# Editing a helical minibinder against a bacterial cold-shock domain

The site on this bacterial cold-shock domain (CSD) protein poses a mixed chemical problem. Aromatic rings lie exposed on its strands, bordered by lysines and an aspartate, so a binder has to cover a greasy surface while accommodating the charges around it.

Target: MAGCSPRFSLPLRCLPFETQNLAVSNLRLAAQKGDSPVKTNGTVKWFNDAKGFGFITTEGGEDVFVHFSAIQGNGFRSLSEGAHVQFDVVQGPKGLQAANVTLS

Starting minibinder, 92 residues: SRRRREERELFNAMNKILDALEENVGKSKRDLLKPIKKLRKKIKSPLVKRFVKAIEKIIEEEEEELTEEVAEELEELIMDEFWEFYFRNFSQ

Backbone model:
């Protein structure tokens, strides 16, 4: 898969649909408990501002990948090392991934 | 701790690899490989050296000219390798 068609298209690698489907499941759970979805707390371990990705460590000690597109808010979406964040955990292609990331 | 020091070395290496990729768009893959090979020689952790060597292999397999399209694909391949390598060796 990787390297098979490097010059033309990698649609499955760029936008995994599982992440979007998991977010819908989280919204349904939140509707059962009121208006707010359940959030996980964590601390930013590393983030590359220029390319917009990094890692967050949850309070449970697990690491999750974060892409800048998952960060909520206006303007330049980046995270500072050591920042406290809340987010949803979803299954990504290489491991756990963060969604709906907000500063807390 | 040794794990925390290796983790920082990995993150620093990844930043330098991504900088090198951006700086060499429009040049050859050999122009990209030179600073990455120099980076690998300066790295102290054998584990982090293995990561950088894997990145070199990914770059070696690409086309000679680093067009914007090739560079975007390389960035995705390098990010995928980095994500997998981190979870395999550092996550817990």
């Amino acid at each position: 898969m990787a390297g098979c068609s490097p010059r033309f298209s990698l649609p499955l690698r760029c936008l995994p649909f599982e992440t979007q489907n998991l977010a819908v499941s989280n919204l349904r759970l939140a509707a059962q408990k009121g208006d707010s979805p359940v959030k996980t707390n964590g601390t930013v371990k590393w983030f590359n501002d220029a390319k917009g990705f990094g890692f967050i460590t949850t309070e449970g000690g697990e690491d999750v990948f974060v892409h800048f597109s998952a960060i909520q808010g206006n303007g330049f979406r980046s995270l500072s090392e050591g920042a406290h964040v809340q987010f949803d955990v979803v299954q990504g292609p290489k491991g756990l991934q963060a969604a709906n990331v907000t500063l807390s | 701790s040794r794990r925390r020091r290796e983790e920082r070395e990995l993150f620093n290496a990844m930043n330098k690899i991504l900088d090198a990729l951006e700086e060499n768009v429009g040049k050859s893959k050999r122009d990209l490989l030179k600073p990455i090979k120099k980076l690998r020689k300066k790295i102290k952790s054998p584990l982090v050296k293995r990561f950088v060597k894997a990145i070199e292999k990914i770059i070696e397999e690409e086309e000679e000219e680093l067009t914007e399209e090739v560079a975007e694909e390389l960035e995705e391949l390098i990010m995928d390798e980095f994500w997998e390598f981190y979870f395999r060796n550092f996550s817990q």

The binder meets the site with helices 1 and 4. All structures and outcomes here come from computation, not measurement. Each variant is made from, and compared with, the working design, meaning the best one so far.

## F11M

F11M, in helix 1, is predicted to diminish binding sharply. The binder's Phe11 rests against target Lys45, Trp46 and Phe55, whereas methionine reaches only Trp46. A flexible chain probably covers this aromatic patch less well than a broad ring.

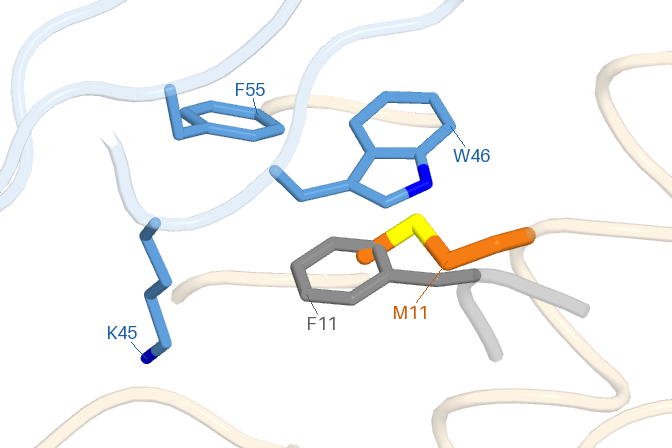
F11M with target Lys45, Trp46 and Phe55, showing the old side chain in gray, the new in orange and target residues in blue. Each close-up shows one of several predicted models, with close polar atoms joined by dashes; the discussion ignores those that don't recur across predictions.

## E73R and Y86L

The helix 4 pair E73R and Y86L scores far below the working design, and the complex cannot be modelled reliably. Binder Glu73 has no stable target contact, but Tyr86 hydrogen-bonds to target Lys45 and Asp63 and lies against Phe55. Leucine cannot make those bonds, a likely cause, although this variant does not separate the edits.

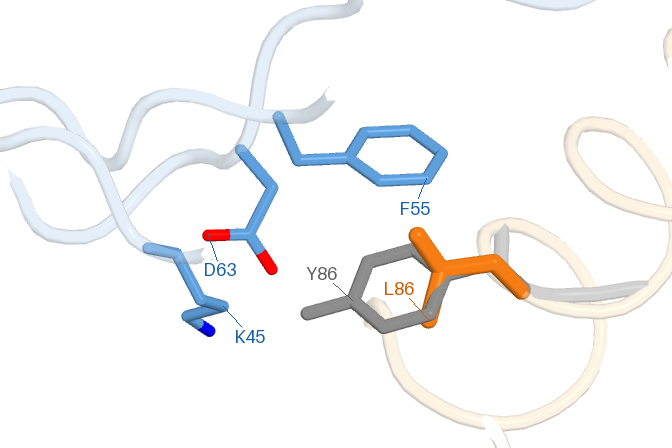
Y86L laid onto the earlier pose, with target Lys45, Phe55 and Asp63.

## E7Y and W83K

Together, E7Y and W83K leave predicted binding about level, and neither is kept. In helix 1, Tyr7 replaces a salt bridge to target Lys45 with a hydrogen bond and removes a negative charge near target Asp63. In helix 4, Lys83 touches only target Phe65 and Lys94, where tryptophan also reaches Phe55, Gly92, Pro93 and Gln97. The edits may offset each other, or each may matter little.

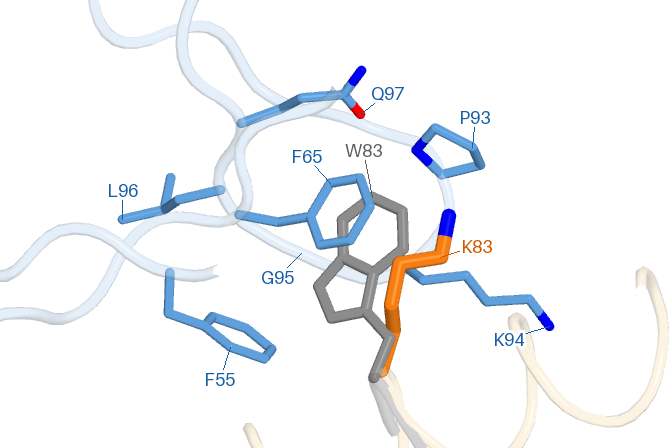
W83K with target Phe55, Phe65 and Pro93 through Gln97.

## M79I

M79I is predicted to boost binding and joins the working design. Both side chains sit against target Phe53 and Phe65 from helix 4, so the contacts alone do not explain the gain. The stiffer, branched isoleucine may lose less freedom on settling against the rings.

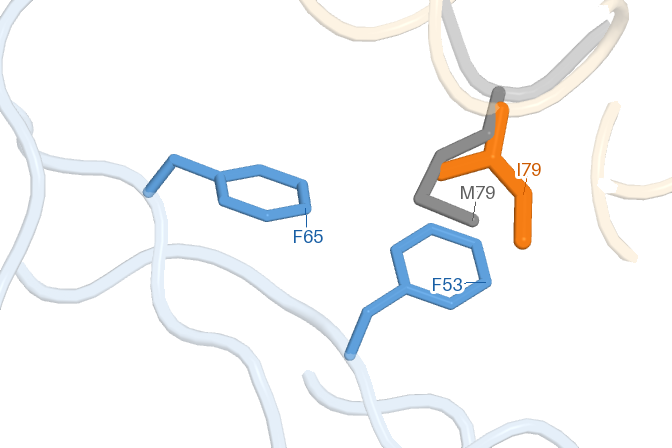
M79I with target Phe53 and Phe65.

## S91K

With S91K, the variant scores below the working design. Ser91, in the binder's terminal loop, grazes target Asp63, while lysine grazes Glu62 in a shifted pose. Such faint contacts offer no clear explanation.

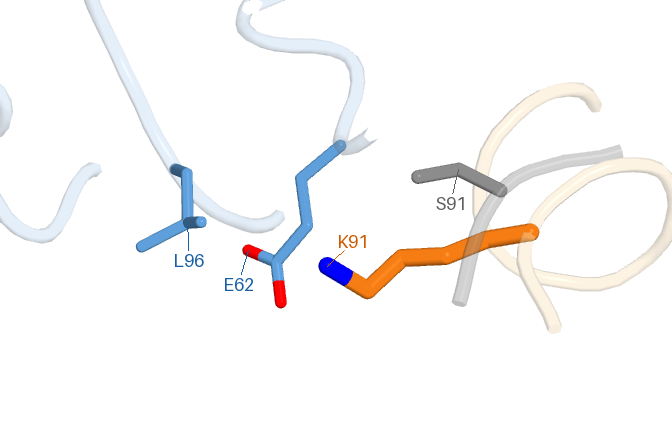
S91K with target Glu62 and Leu96, the old binder laid onto the new pose.

## L18G

L18G is predicted to diminish binding greatly, leaving no dependable pose. Leu18, in helix 1, normally lies against target Lys51 and Phe53. Glycine removes that nonpolar cover and may also loosen the helix.

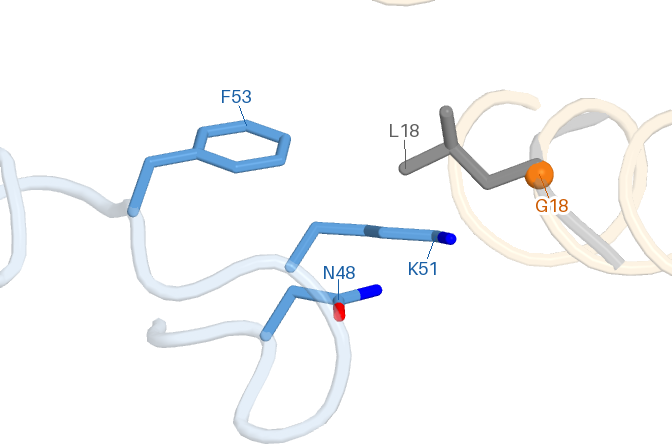
L18G laid onto the earlier pose, with target Asn48, Lys51 and Phe53.

## Y86H

On its own, Y86H scores far below the working design. Histidine still touches target Phe55 and Asp63, but tyrosine's hydrogen bonds to Lys45 and Asp63 are gone. This suggests that the reach of the hydroxyl matters as well as the ring.

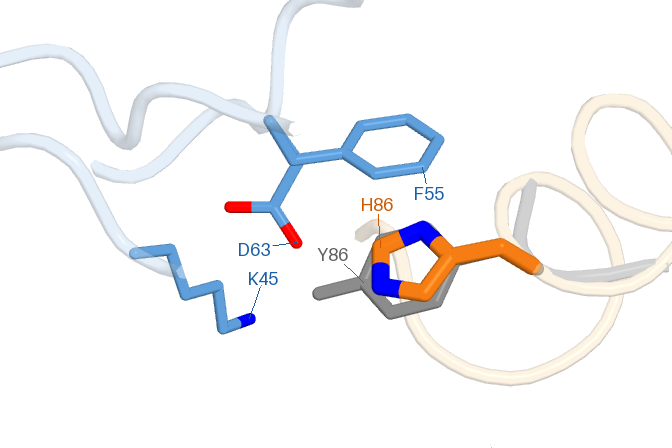
Y86H with target Lys45, Phe55 and Asp63, the old binder laid onto the new pose.

## S28L and Y86H

Combining S28L with Y86H is predicted to diminish binding severely, and the binder's placement becomes uncertain. Its loop residue Ser28 has no lasting contact with the target. Losing Tyr86 could account for the drop, and Leu28 provides no evident rescue.

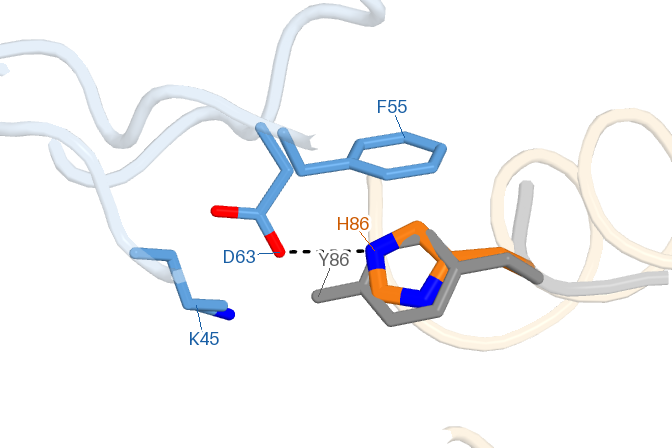
Y86H with target Lys45, Phe55 and Asp63.

## L18Y and S91K

The variant carrying L18Y and S91K scores far below the working design and yields no trustworthy pose. Tyrosine may be too bulky for leucine's place against target Lys51 and Phe53. S91K is unfavorable alone, however, so the loss cannot be assigned wholly to L18Y.

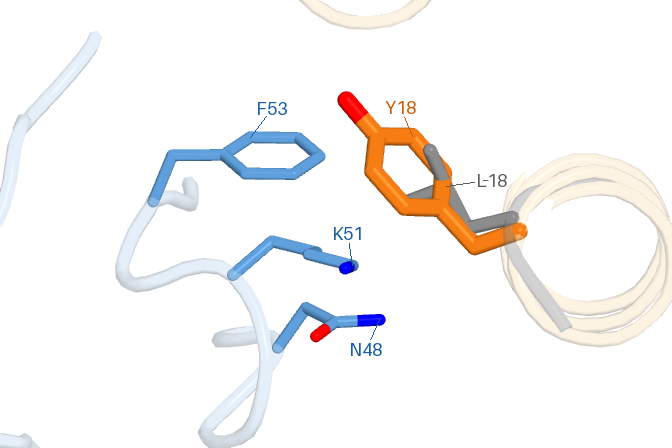
L18Y laid onto the earlier pose, with target Asn48, Lys51 and Phe53.

## Y86A

Y86A is predicted to diminish binding steeply, with no reliable model of the complex. Alanine has neither the ring that meets target Phe55 nor the hydroxyl that bonds to Lys45 and Asp63, which supports reading Tyr86 as an anchor.

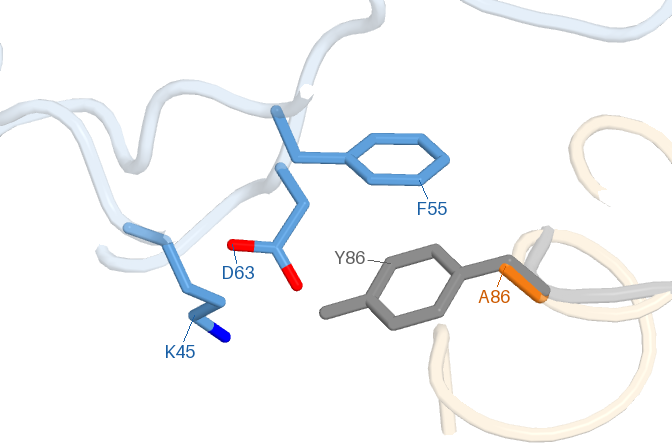
Y86A laid onto the earlier pose, with target Lys45, Phe55 and Asp63.

## F11V and L18F

With F11V and L18F in helix 1, the binder scores far below the working design. Phe18 keeps leucine's target partners, Lys51 and Phe53, but Val11 retains only Trp46, and binder Asn15 no longer rests on that ring. The resemblance to F11M points toward position 11 without clearing L18F.

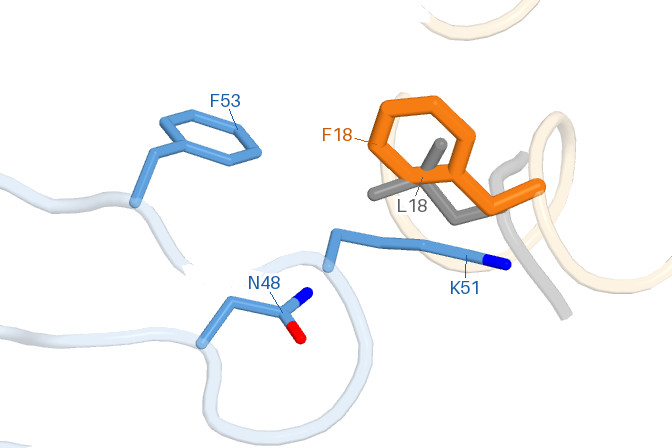
L18F with target Asn48, Lys51 and Phe53.

## E75Q and D80P

E75Q with D80P is predicted to diminish binding heavily, and the pose is left in doubt. Glutamine lacks the charge behind Glu75's salt bridge to target Lys51. Proline replaces an aspartate that touches target Lys94 and, having no backbone NH, may distort helix 4. Either edit could be responsible.

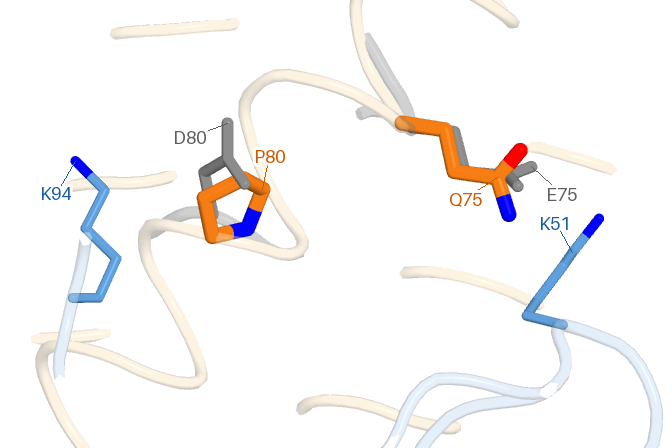
E75Q and D80P laid onto the earlier pose, with target Lys51 and Lys94.

## W83V and Y86H

Pairing W83V with Y86H gives a variant that scores below the working design. The binder shifts: Val83 touches target Phe65 and Lys94, binder Phe87 gains those same partners, and His86 hydrogen-bonds to target Asp63 but not Lys45. Binder Phe11 loses target Lys45 and Phe55. The drop is milder than with Y86H alone, so valine seems to compensate in part.

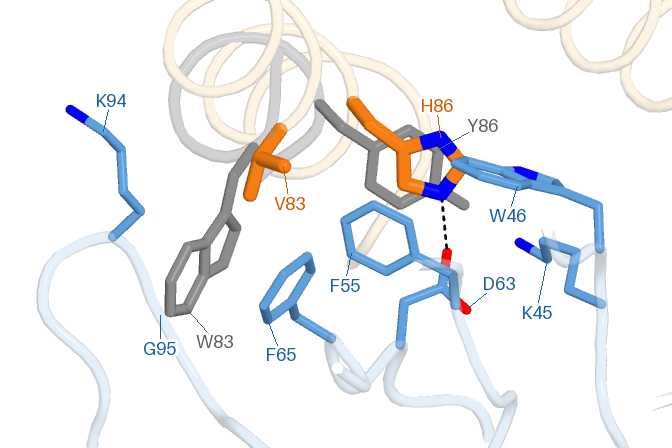
W83V and Y86H with target Lys45, Trp46, Phe55, Asp63, Phe65, Lys94 and Gly95.

## E84R

E84R, a charge reversal in helix 4, is predicted to diminish binding. In the working design, Glu84 forms a salt bridge with target Lys94, while arginine puts like charges together. Binder Asp80 picks up a bridge to that lysine, apparently without making up the loss.

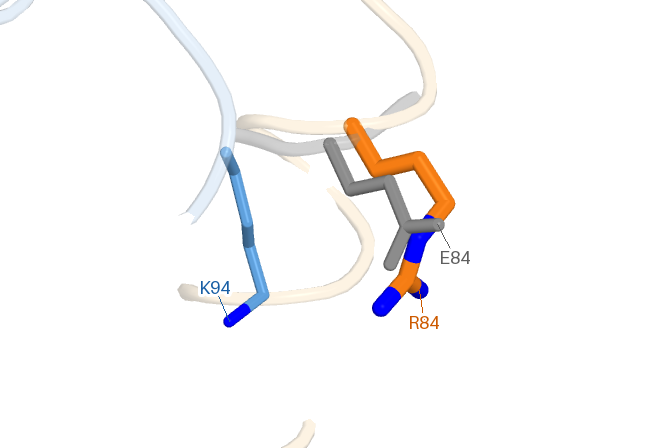
E84R with target Lys94.

## M14P

M14P scores below the working design. Met14 leans on target Phe53, which proline only brushes, and binder Phe11 loses target Phe55. Proline may disturb helix 1 enough to affect neighboring contacts.

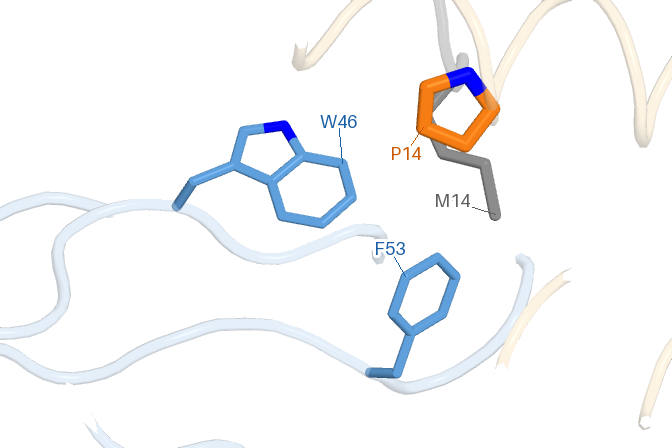
M14P with target Trp46 and Phe53.

## W83Y

The aromatic exchange W83Y is predicted to diminish binding by a wide margin. Tyrosine keeps target Phe55, Phe65 and Lys94 but gives up Gly92, Pro93 and Gln97. The Lys83 variant loses those too and stays level, so lost contacts alone do not explain this result.

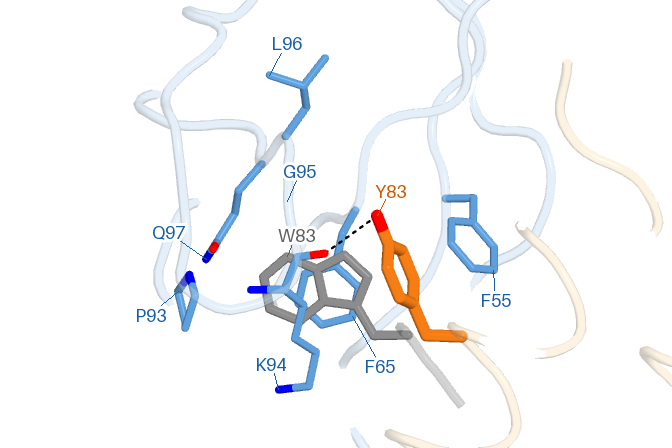
W83Y with target Phe55, Phe65 and Pro93 through Gln97.

## D80N and W83H

Together, D80N and W83H score below the working design. Asn80 gives up a negative charge but hydrogen-bonds to target Lys94, and His83 keeps the same partners as Tyr83. Binder Leu18 also slips off target Lys51. Each edit's share of the loss is unclear.

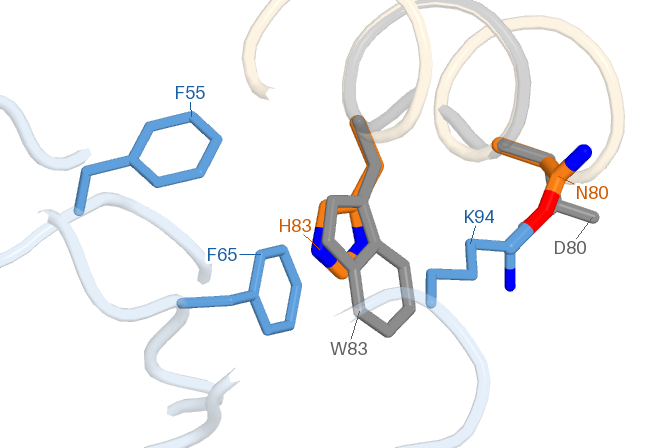
D80N and W83H with target Phe55, Phe65 and Lys94, the old binder laid onto the new pose.

## F11G and L18K

The helix 1 pair F11G and L18K scores far below the working design, with no credible pose. Glycine removes the ring covering target Lys45, Trp46 and Phe55, while lysine brings a positive charge to the position facing target Lys51 and Phe53. Both edits plausibly contribute.

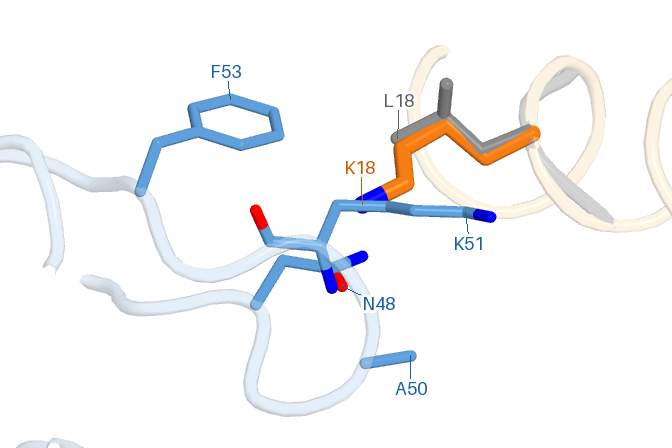
L18K laid onto the earlier pose, with target Asn48, Ala50, Lys51 and Phe53.

## I59V and W83V

I59V with W83V is predicted to boost binding, and both edits are carried forward. Binder position 59, in helix 3, has no persistent target contact before or after. Val83 holds target Phe55, Phe65 and Lys94, and as the pose shifts, binder Phe87 gains Phe65 and Lys94. Both Val83 variants show this gain, suggesting that valine makes room for the nearby ring, although I59V may also contribute.

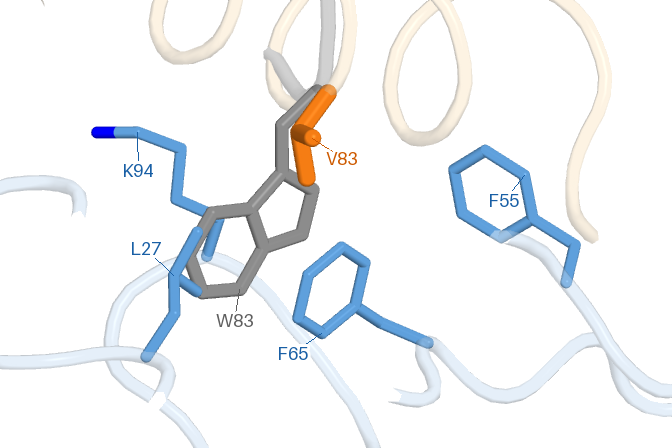
W83V with target Leu27, Phe55, Phe65 and Lys94, the old binder laid onto the new pose.

## The design with I59V, M79I and W83V

The best design overall carries I59V, M79I and W83V. It scores far above the starting minibinder, and its interface is modelled with confidence.

Final sequence: SRRRREERELFNAMNKILDALEENVGKSKRDLLKPIKKLRKKIKSPLVKRFVKAIEKIVEEEEEELTEEVAEELEELIIDEFVEFYFRNFSQ

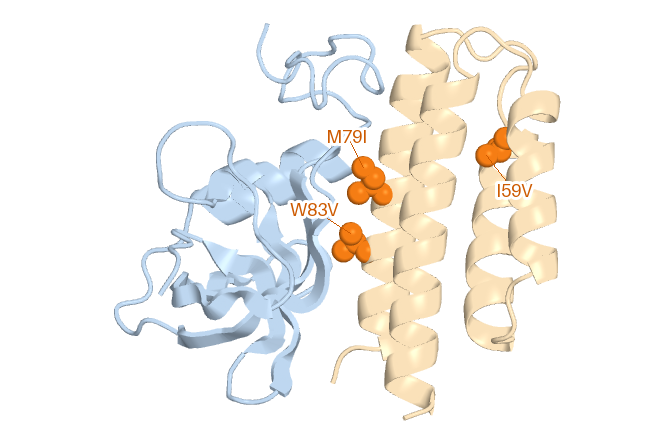
The whole final complex, with the target in pale blue, the binder in pale orange and the side chains that differ from the start as orange spheres.

## What this target wants from a binder

The predictions favor nonpolar cover over target Trp46, Phe53, Phe55 and Phe65. On binder helix 1, that means a broad ring at position 11 and leucine at 18. On helix 4, they favor isoleucine over methionine at 79 and tyrosine at 86, whose hydroxyl can reach target Lys45 and Asp63. Compact valine at 83 does well alongside I59V. Binder Phe82 and Phe87 complete the cover, though neither is edited here.

Around the rim, the models favor acidic binder residues facing target lysines: Glu7 at Lys45, Glu22 and Glu75 at Lys51, and Asp80 and Glu84 near Lys94. Of these, only position 84 is tested alone, and Glu7 may be replaceable.

The predictions argue against replacing binder Phe11, Leu18 or Tyr86, placing tyrosine at 83, adding positive charge at 84 or 91, and putting proline into either contacting helix.